User: How can a small helical binder grip a surface where charged and polar side chains, which water solvates well, are interspersed with hydrophobic ones? The site belongs to a rhodanese domain-containing protein from Dekkera bruxellensis.

The target, possibly a single domain of that protein: MAFTVADLKYIEPSVLREWILKRDEKFPFLIIDVRDSDYVGGHIKGSKNIPSAQVKHELPNIYDTLKEINCKSIVFHCTLSQQRGPSSAMMLLRYLNAVIESSKSSSDEIKFAKSINVYVLRGGFARWQNIYGGDEELTEDYDKKFWTNEF

The starting 70-residue minibinder: QPPLTPAQRRLVVRLWSGYIRIQQRAERAFRRDYRRQHGGASEDEIDRVFSALMADVERAFVADVARRLQ

Co-folded model of the target and the binder:
Amino acid sequence: MAFTVADLKYIEPSVLREWILKRDEKFPFLIIDVRDSDYVGGHIKGSKNIPSAQVKHELPNIYDTLKEINCKSIVFHCTLSQQRGPSSAMMLLRYLNAVIESSKSSSDEIKFAKSINVYVLRGGFARWQNIYGGDEELTEDYDKKFWTNEF
Amino acid sequence: QPPLTPAQRRLVVRLWSGYIRIQQRAERAFRRDYRRQHGGASEDEIDRVFSALMADVERAFVADVARRLQ
Repeated sequence: MAFTVADLKYIEPSVLREWILKRDEKFPFLIIDVRDSDYVGGHIKGSKNIPSAQVKHELPNIYDTLKEINCKSIVFHCTLSQQRGPSSAMMLLRYLNAVIESSKSSSDEIKFAKSINVYVLRGGFARWQNIYGGDEELTEDYDKKFWTNEF
Repeated sequence: QPPLTPAQRRLVVRLWSGYIRIQQRAERAFRRDYRRQHGGASEDEIDRVFSALMADVERAFVADVARRLQ
């Protein structure tokens, strides 16, 4: 069955924290930060920034990476996870549907594509930094002044 | 994308800080009202509905910020 918007999952910051802290004991996962001009004030440790305007063109590369590392969990987020994060996650779900529907895809590739869980980080980086911004094991390049407006 | 100048950074801070506060308030009010009207709705459903309502608003705001950075 093809993926729909109902297959888009939301992950709580506390759950993603556990994934990061237990990375050596956990399955592979990717974190895609789709912030554009607002890619400031820090980022989640280990995340990759792909500005939302570029996500559609990057989908083949994202998918190839998931295959190369046998990764079945991928998290998208923006600042608030209200539009750009969910929209980017839906683009990947549609890409996976195209893989599943393609006559060129092997049964193993179809099984892999169907096994991928696509998440949106609930509350985006705004919520993440409010809870974990000060924790260097969870957040890189944190700029507290940006978030408190003390400039 | 090239690094922001100090002036551009200050502009980004002002625009996004305001937007974030407004949107967080709107989301809280929306979630309260939606739950009242749709008892039993999951948080994921609420997120998806609110995201759909805000899609054009955020897209327009991101575009406006980009224009101002030119």

Model: It has to cover nonpolar surface while finding partners for the polar groups it buries. Here the binder's first helix runs past target S37, D38, L80 and F146, and its second past target Y10, R122 and Q82 through R84. Every structure and effect on binding discussed is computed by a predictive model, not measured.

User: What happens with D47E, M54E and E58Y in the second helix? D47 lies against target Y10 and pairs with R122, M54 grazes target Q82 and Q83, and E58 touches target Q83 while engaging R84 through both charge and backbone.

Model: The mutant underperforms badly in silico, with no reliable placement on the target. Losing the salt bridge from binder E58 is a plausible cause, but the three mutations cannot be separated.

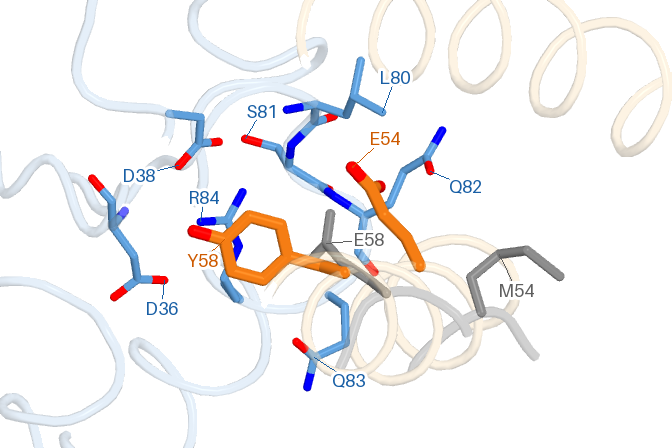
E58Y and M54E are overlaid on the earlier pose near target Q82, Q83 and R84, with old side chains gray, new ones orange and target residues blue. Here and below, any dashes link polar atoms that lie close in one sampled model; the text goes by what most predictions agree on, which may be fewer bonds.

User: What about Y19R with L69A? Y19, in the first helix, rests on target L80, while L69, in the second, brushes target S37.

Model: The pair is predicted to be strongly deleterious, and the docking becomes uncertain. Arginine probably covers a leucine less well than an aromatic ring does, though shortening binder L69 may also matter.

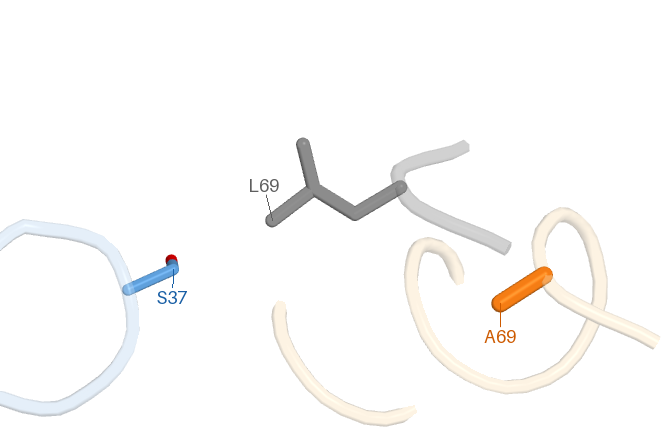
L69A is overlaid on the earlier pose beside target S37.

User: In the first helix, W16 hydrogen-bonds to target S37 and leans on D38 and R84. How does W16Y fare?

Model: It underperforms the starting design by a wide margin in silico. No dependable pose emerges, so I can only infer that this version of the binder relies on the indole's reach or breadth.

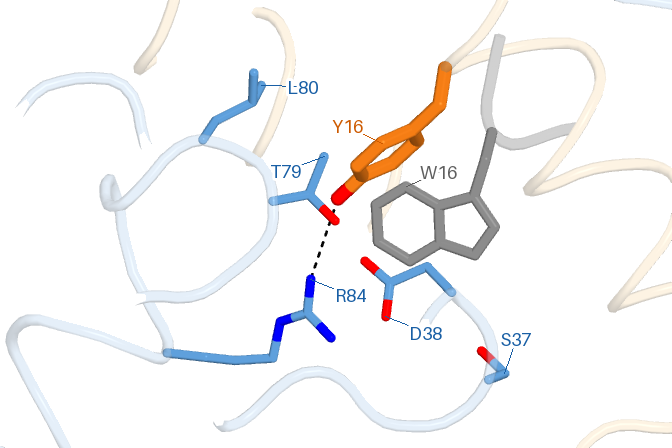
W16Y is shown with target S37, D38 and R84.

User: And I20R, one turn along, where isoleucine sits against target T79 and L80?

Model: This is predicted to be highly deleterious, leaving no trustworthy complex. The likely problem is the cost of putting a charge against a largely nonpolar patch.

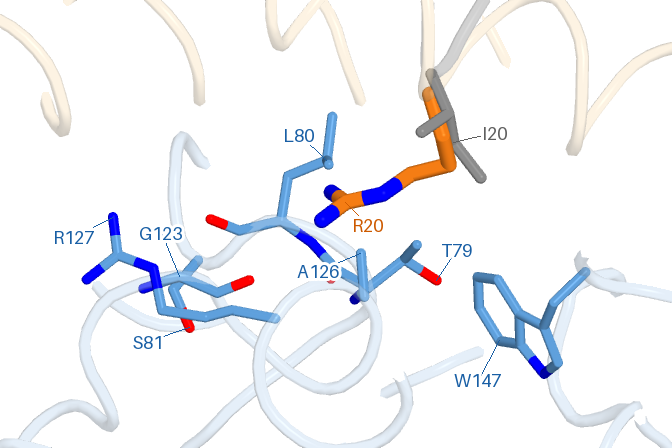
I20R is superimposed on the earlier pose near target T79, L80 and W147.

User: Consider D44E, S51A and V65A in the second helix. D44 meets target Y10 and pairs with R122, S51 hydrogen-bonds to the target Q82 backbone, and V65 skims target S37.

Model: Together they are predicted to be severely deleterious, and the binder's position is unresolved. Alanine cannot replace the serine's side-chain hydrogen bond, and glutamate may misplace the charge, but neither explanation is tested alone.

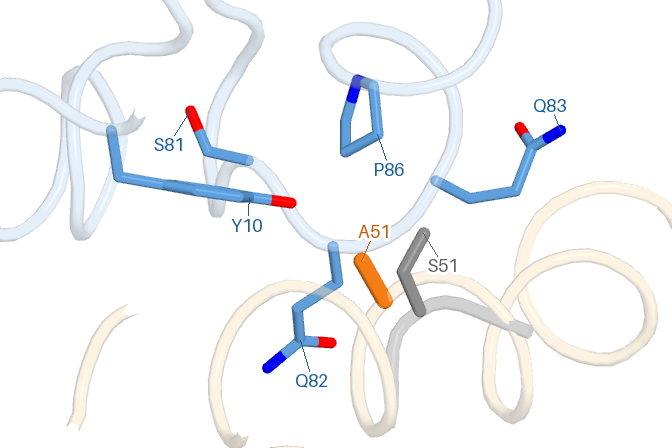
S51A is overlaid on the earlier pose near target Q82, Q83 and P86.

User: What does W16F do to the tryptophan's hold on target S37, D38 and R84?

Model: In silico, the mutant greatly underperforms. Phenylalanine keeps only the contact with target D38. It is smaller and has no side-chain donor, and the lost hydrogen bond and packing seem to matter in this background.

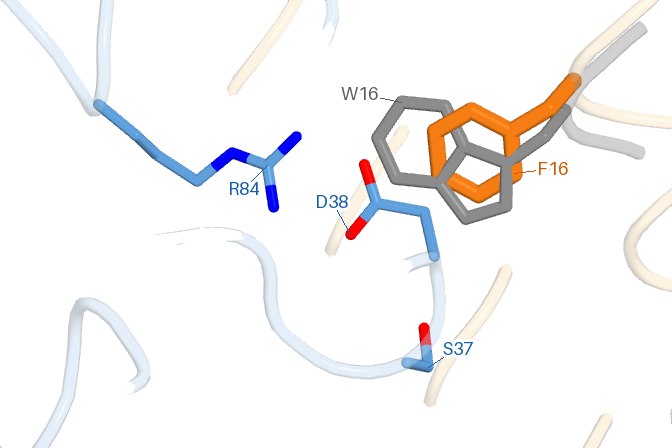
W16F appears beside target S37, D38 and R84.

User: How about D44W, A55W and E58Q? The two acids form salt bridges with target R122 and R84, respectively, and A55 just reaches target Q83.

Model: The combination is predicted to be very deleterious, so the starting sequence remains the best design so far. There is no credible pose to inspect, but removing both charge pairs while adding two bulky rings could spoil electrostatics and fit alike.

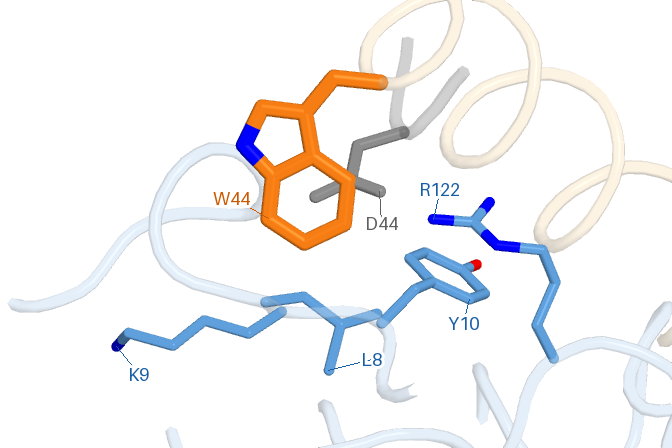
D44W is superimposed on the earlier pose near target Y10 and R122.

User: What about Q23M with S51F? Q23, in the first helix, touches target L80, and S51 has that hydrogen bond to the target Q82 backbone.

Model: This mutant outperforms in silico, and both mutations carry forward. Binder F51 lies against target Q83, P86 and S87, while binder M23 contacts target Q82 and makes a backbone hydrogen bond to it. Binder D44 also gains a hydrogen bond to the target Y10 backbone. Added nonpolar burial probably outweighs the lost hydroxyl, though the credit belongs to the pair.

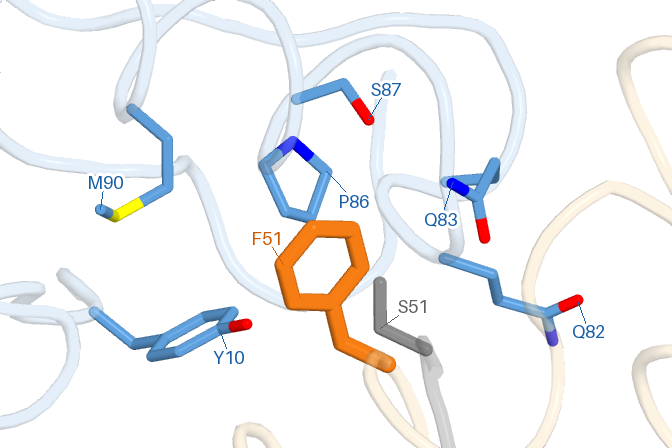
S51F is shown with target Q83, P86, S87 and M90.

User: From there, what do W16Y, M23Q and V62E do? W16 still contacts target S37, D38 and R84, M23 meets target Q82, and V62, in the second helix, touches target R84.

Model: They are predicted to be strongly deleterious. Binder Y16 keeps only target D38, and binder Q23 contacts target L80 and Q82. Binder E62 pairs with target R84 but also approaches D36, so repulsion may offset the new salt bridge. Hydrogen bonds to the target backbone at L8 and Y10 disappear too.

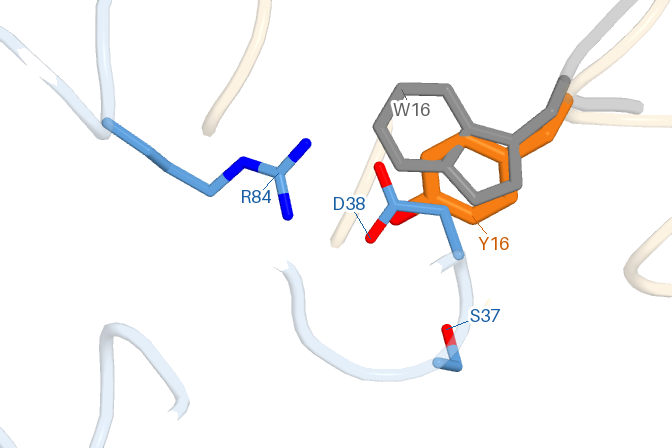
W16Y is drawn next to target S37, D38 and R84.

User: And V13G, W16Y and E43D? In the first helix, V13 rests on target F146 and E150, and W16 on target S37, D38 and R84. In the second, E43 grazes target R122.

Model: The trio is predicted to be beneficial and gives the best design so far. Binder G13 only brushes target F146 and F151, binder Y16 touches target D38, and binder D43 sits near the like charge of target E12. Binder E58 regains a hydrogen bond to the target R84 backbone, but the contacts hardly explain the gain. Tyrosine's acceptability apparently depends on the surrounding sequence.

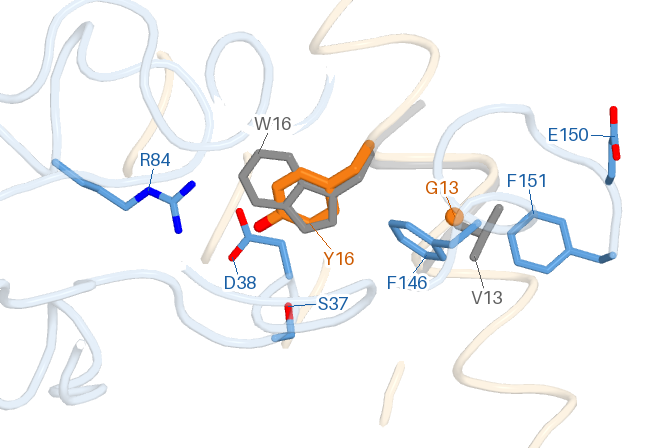
W16Y and V13G are shown with target D38, R84, F146 and F151.

User: G18, in the first helix, has no persistent target contact. What does G18P do?

Model: It outperforms the best design so far in silico and is kept. Proline makes no lasting contact either, so the effect is presumably indirect. It usually disrupts helices, but here its rigidity or a bend might position neighboring residues favorably.

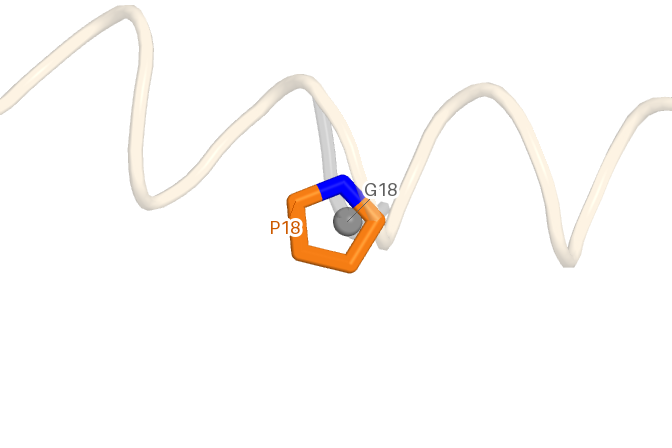
G18P is shown with no target residue near enough to draw.

User: What about L4M, in the binder loop that skims target S37 and V40?

Model: It is predicted to be neutral and is not kept. Methionine makes the same glancing contacts, while binder R10 and S17 rearrange their contacts with the target's tail. This peripheral position probably contributes little with either side chain.

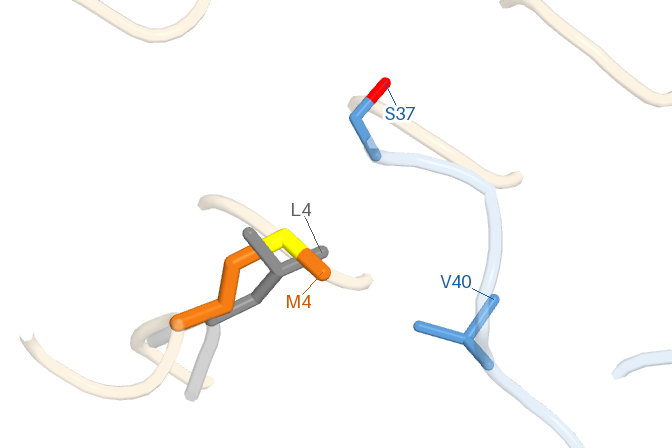
L4M appears beside target S37 and V40.

User: D44 now lies on target Y10, hydrogen-bonds to its backbone and pairs with target R122. How does D44N compare?

Model: The change is predicted to be neutral, so aspartate stays. Asparagine loses the salt bridge but preserves both interactions with target Y10, suggesting that size and hydrogen bonding count for more here than charge.

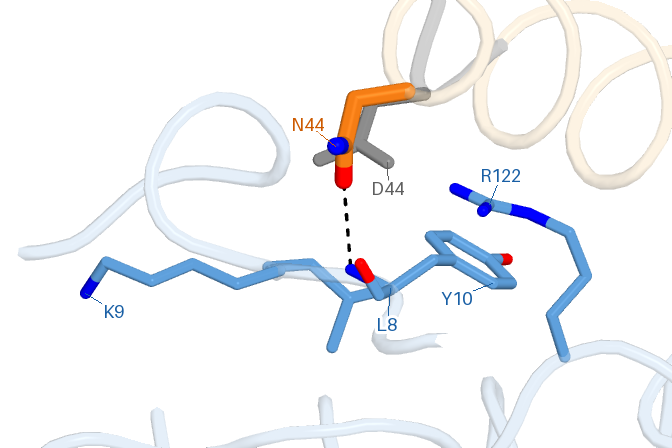
D44N is shown with target Y10 and R122.

User: Take G13R, F51S and V62A. G13 lightly touches target F146, N149 and F151, F51 spans target V5, L8, Q83, P86 and S87, and V62 meets target D36 and R84.

Model: That mutant underperforms in silico. Binder R13 reaches target F146, but binder A62 loses steady contact. Binder S51 recovers its hydrogen bond to the target Q82 backbone while packing only against P86. Reduced hydrophobic coverage is a likely cause, although no single mutation can be blamed.

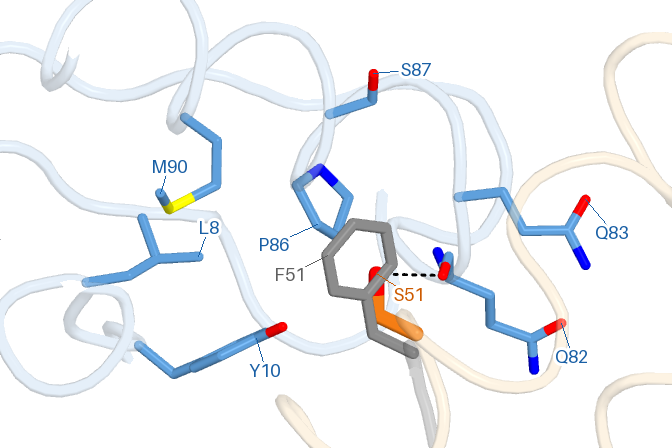
F51S is drawn among target L8, Q82, Q83, P86 and S87.

User: What of R9Q, R48Q and A55V? R9, in the first helix, pairs with target D143. R48, in the second, lies along target V5, A6 and L8 and hydrogen-bonds to the L8 backbone, while A55 grazes target Q83.

Model: The set is predicted to be neutral and is left behind. Binder Q9 touches target V40 instead, binder Q48 hydrogen-bonds to the target backbone at A6 and L8, and binder V55 remains marginal. Backbone groups can take an amide as a partner, so the new contacts may balance those lost.

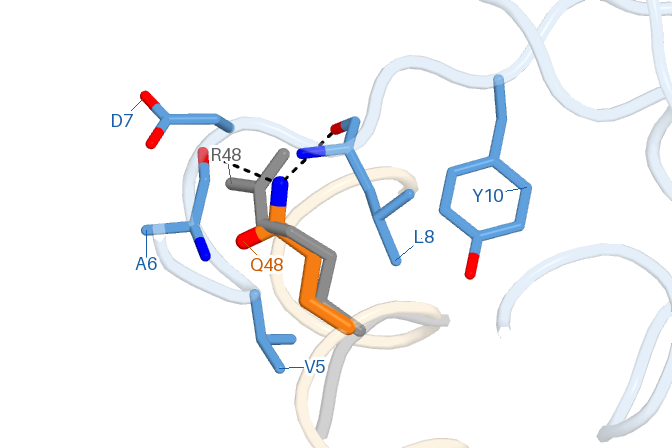
R48Q is shown with target V5, A6 and L8.

User: And R48A, F50M and E58Q, all in the second helix? R48 holds that same target stretch, F50 rests on target Q82, and E58 contacts target Q83 and pairs with R84.

Model: In silico, this mutant underperforms heavily. Binder A48 retains only target V5, and binder M50 scarcely reaches target Q82. Binder Q58 leaves target R84 and contacts Q82 and Q83. Weakening several anchors along one helix probably accounts for the drop.

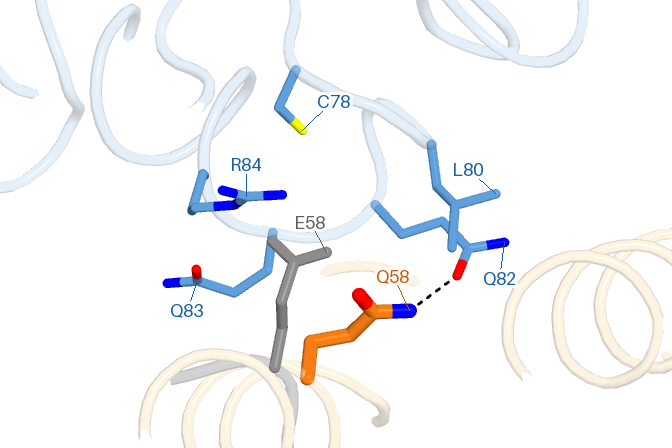
E58Q appears with target Q82, Q83 and R84.

User: How do V12A, G13H and M23L fare in the first helix? V12 sits on target D38 and F146, G13 brushes the target's tail, and M23 touches target L80, with a backbone hydrogen bond to Q82.

Model: They are predicted to be highly deleterious, and the pose moves. Binder H13 reaches target V40, D143 and F146, but binder A12 only grazes target S37, and binder L23 has no steady partner. Binder R9 loses target D143, and binder Y19 loses target L80. The altered side chains may reseat the helix at the expense of established contacts.

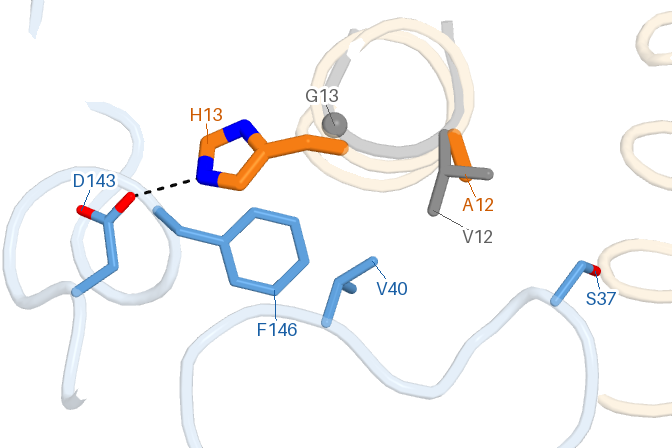
G13H and V12A are shown near target V40, D143 and F146, with the old binder overlaid on the new pose.

User: What about Q1Y with Y16H? Q1, at the binder's loose end, has no stable contact, and Y16 rests on target D38.

Model: The pair underperforms in silico. Binder Y1 finds target P51, and binder H16 still touches target D38, so the contacts offer no clear explanation. Histidine's smaller ring might fill the space less well.

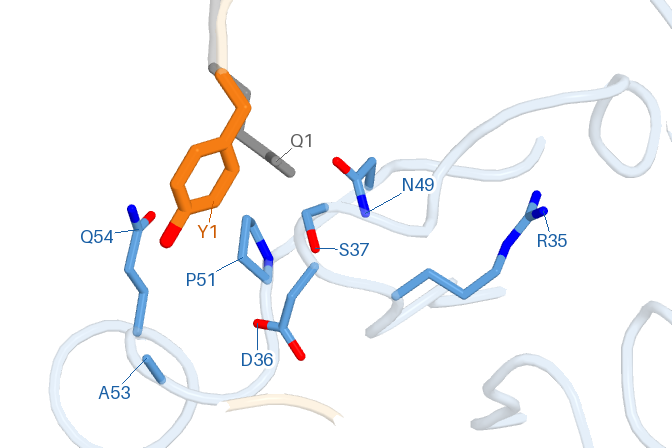
Q1Y is drawn near target N49, P51 and A53.

User: Which design comes out best overall?

Model: The one carrying V13G, W16Y, G18P, Q23M, E43D and S51F. It far outperforms the start in silico, and its interface is predicted with confidence.

Its sequence: QPPLTPAQRRLVGRLYSPYIRIMQRAERAFRRDYRRQHGGASDDEIDRVFFALMADVERAFVADVARRLQ

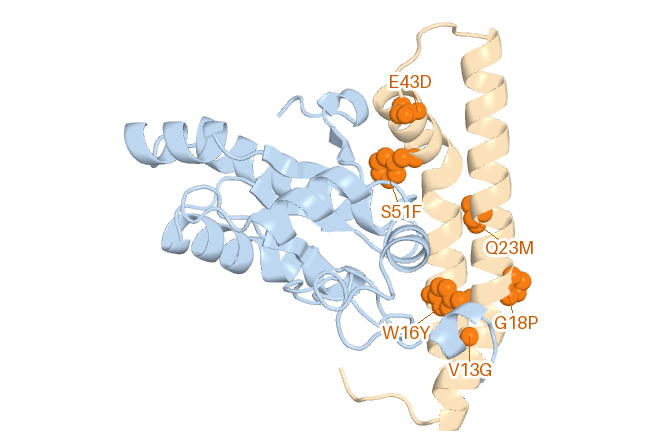
The whole final complex is shown with the target pale blue, the binder pale orange and side chains that differ from the start as orange spheres.

User: So what does this target want from a binder?

Model: The predictions favor hydrophobic coverage of two patches. Binder Y19, I20 and M23 surround target L80, while binder F51 spreads across target V5, L8, Q83, P86 and S87. Binder F50 and V62 add packing along the second helix. Most of this evidence comes from combined mutations.

They also favor polar anchors around those patches. Binder E58 pairs with target R84, and every mutant replacing it underperforms badly in silico, though always with other changes. Binder D47 pairs with target R122. At binder positions 44 and 48, hydrogen bonding to the target backbone seems more important than charge, since amides are tolerated.

In the first helix, the predictions favor a large aromatic at position 16, with tyrosine succeeding only in the background containing G13 and D43, and they favor proline at 18 in that same background. They argue against arginine at binder position 20 and, less directly, against arginine at 19, an acid at 62 beside target D36, shrinking the ring at 51, or removing several anchors at once.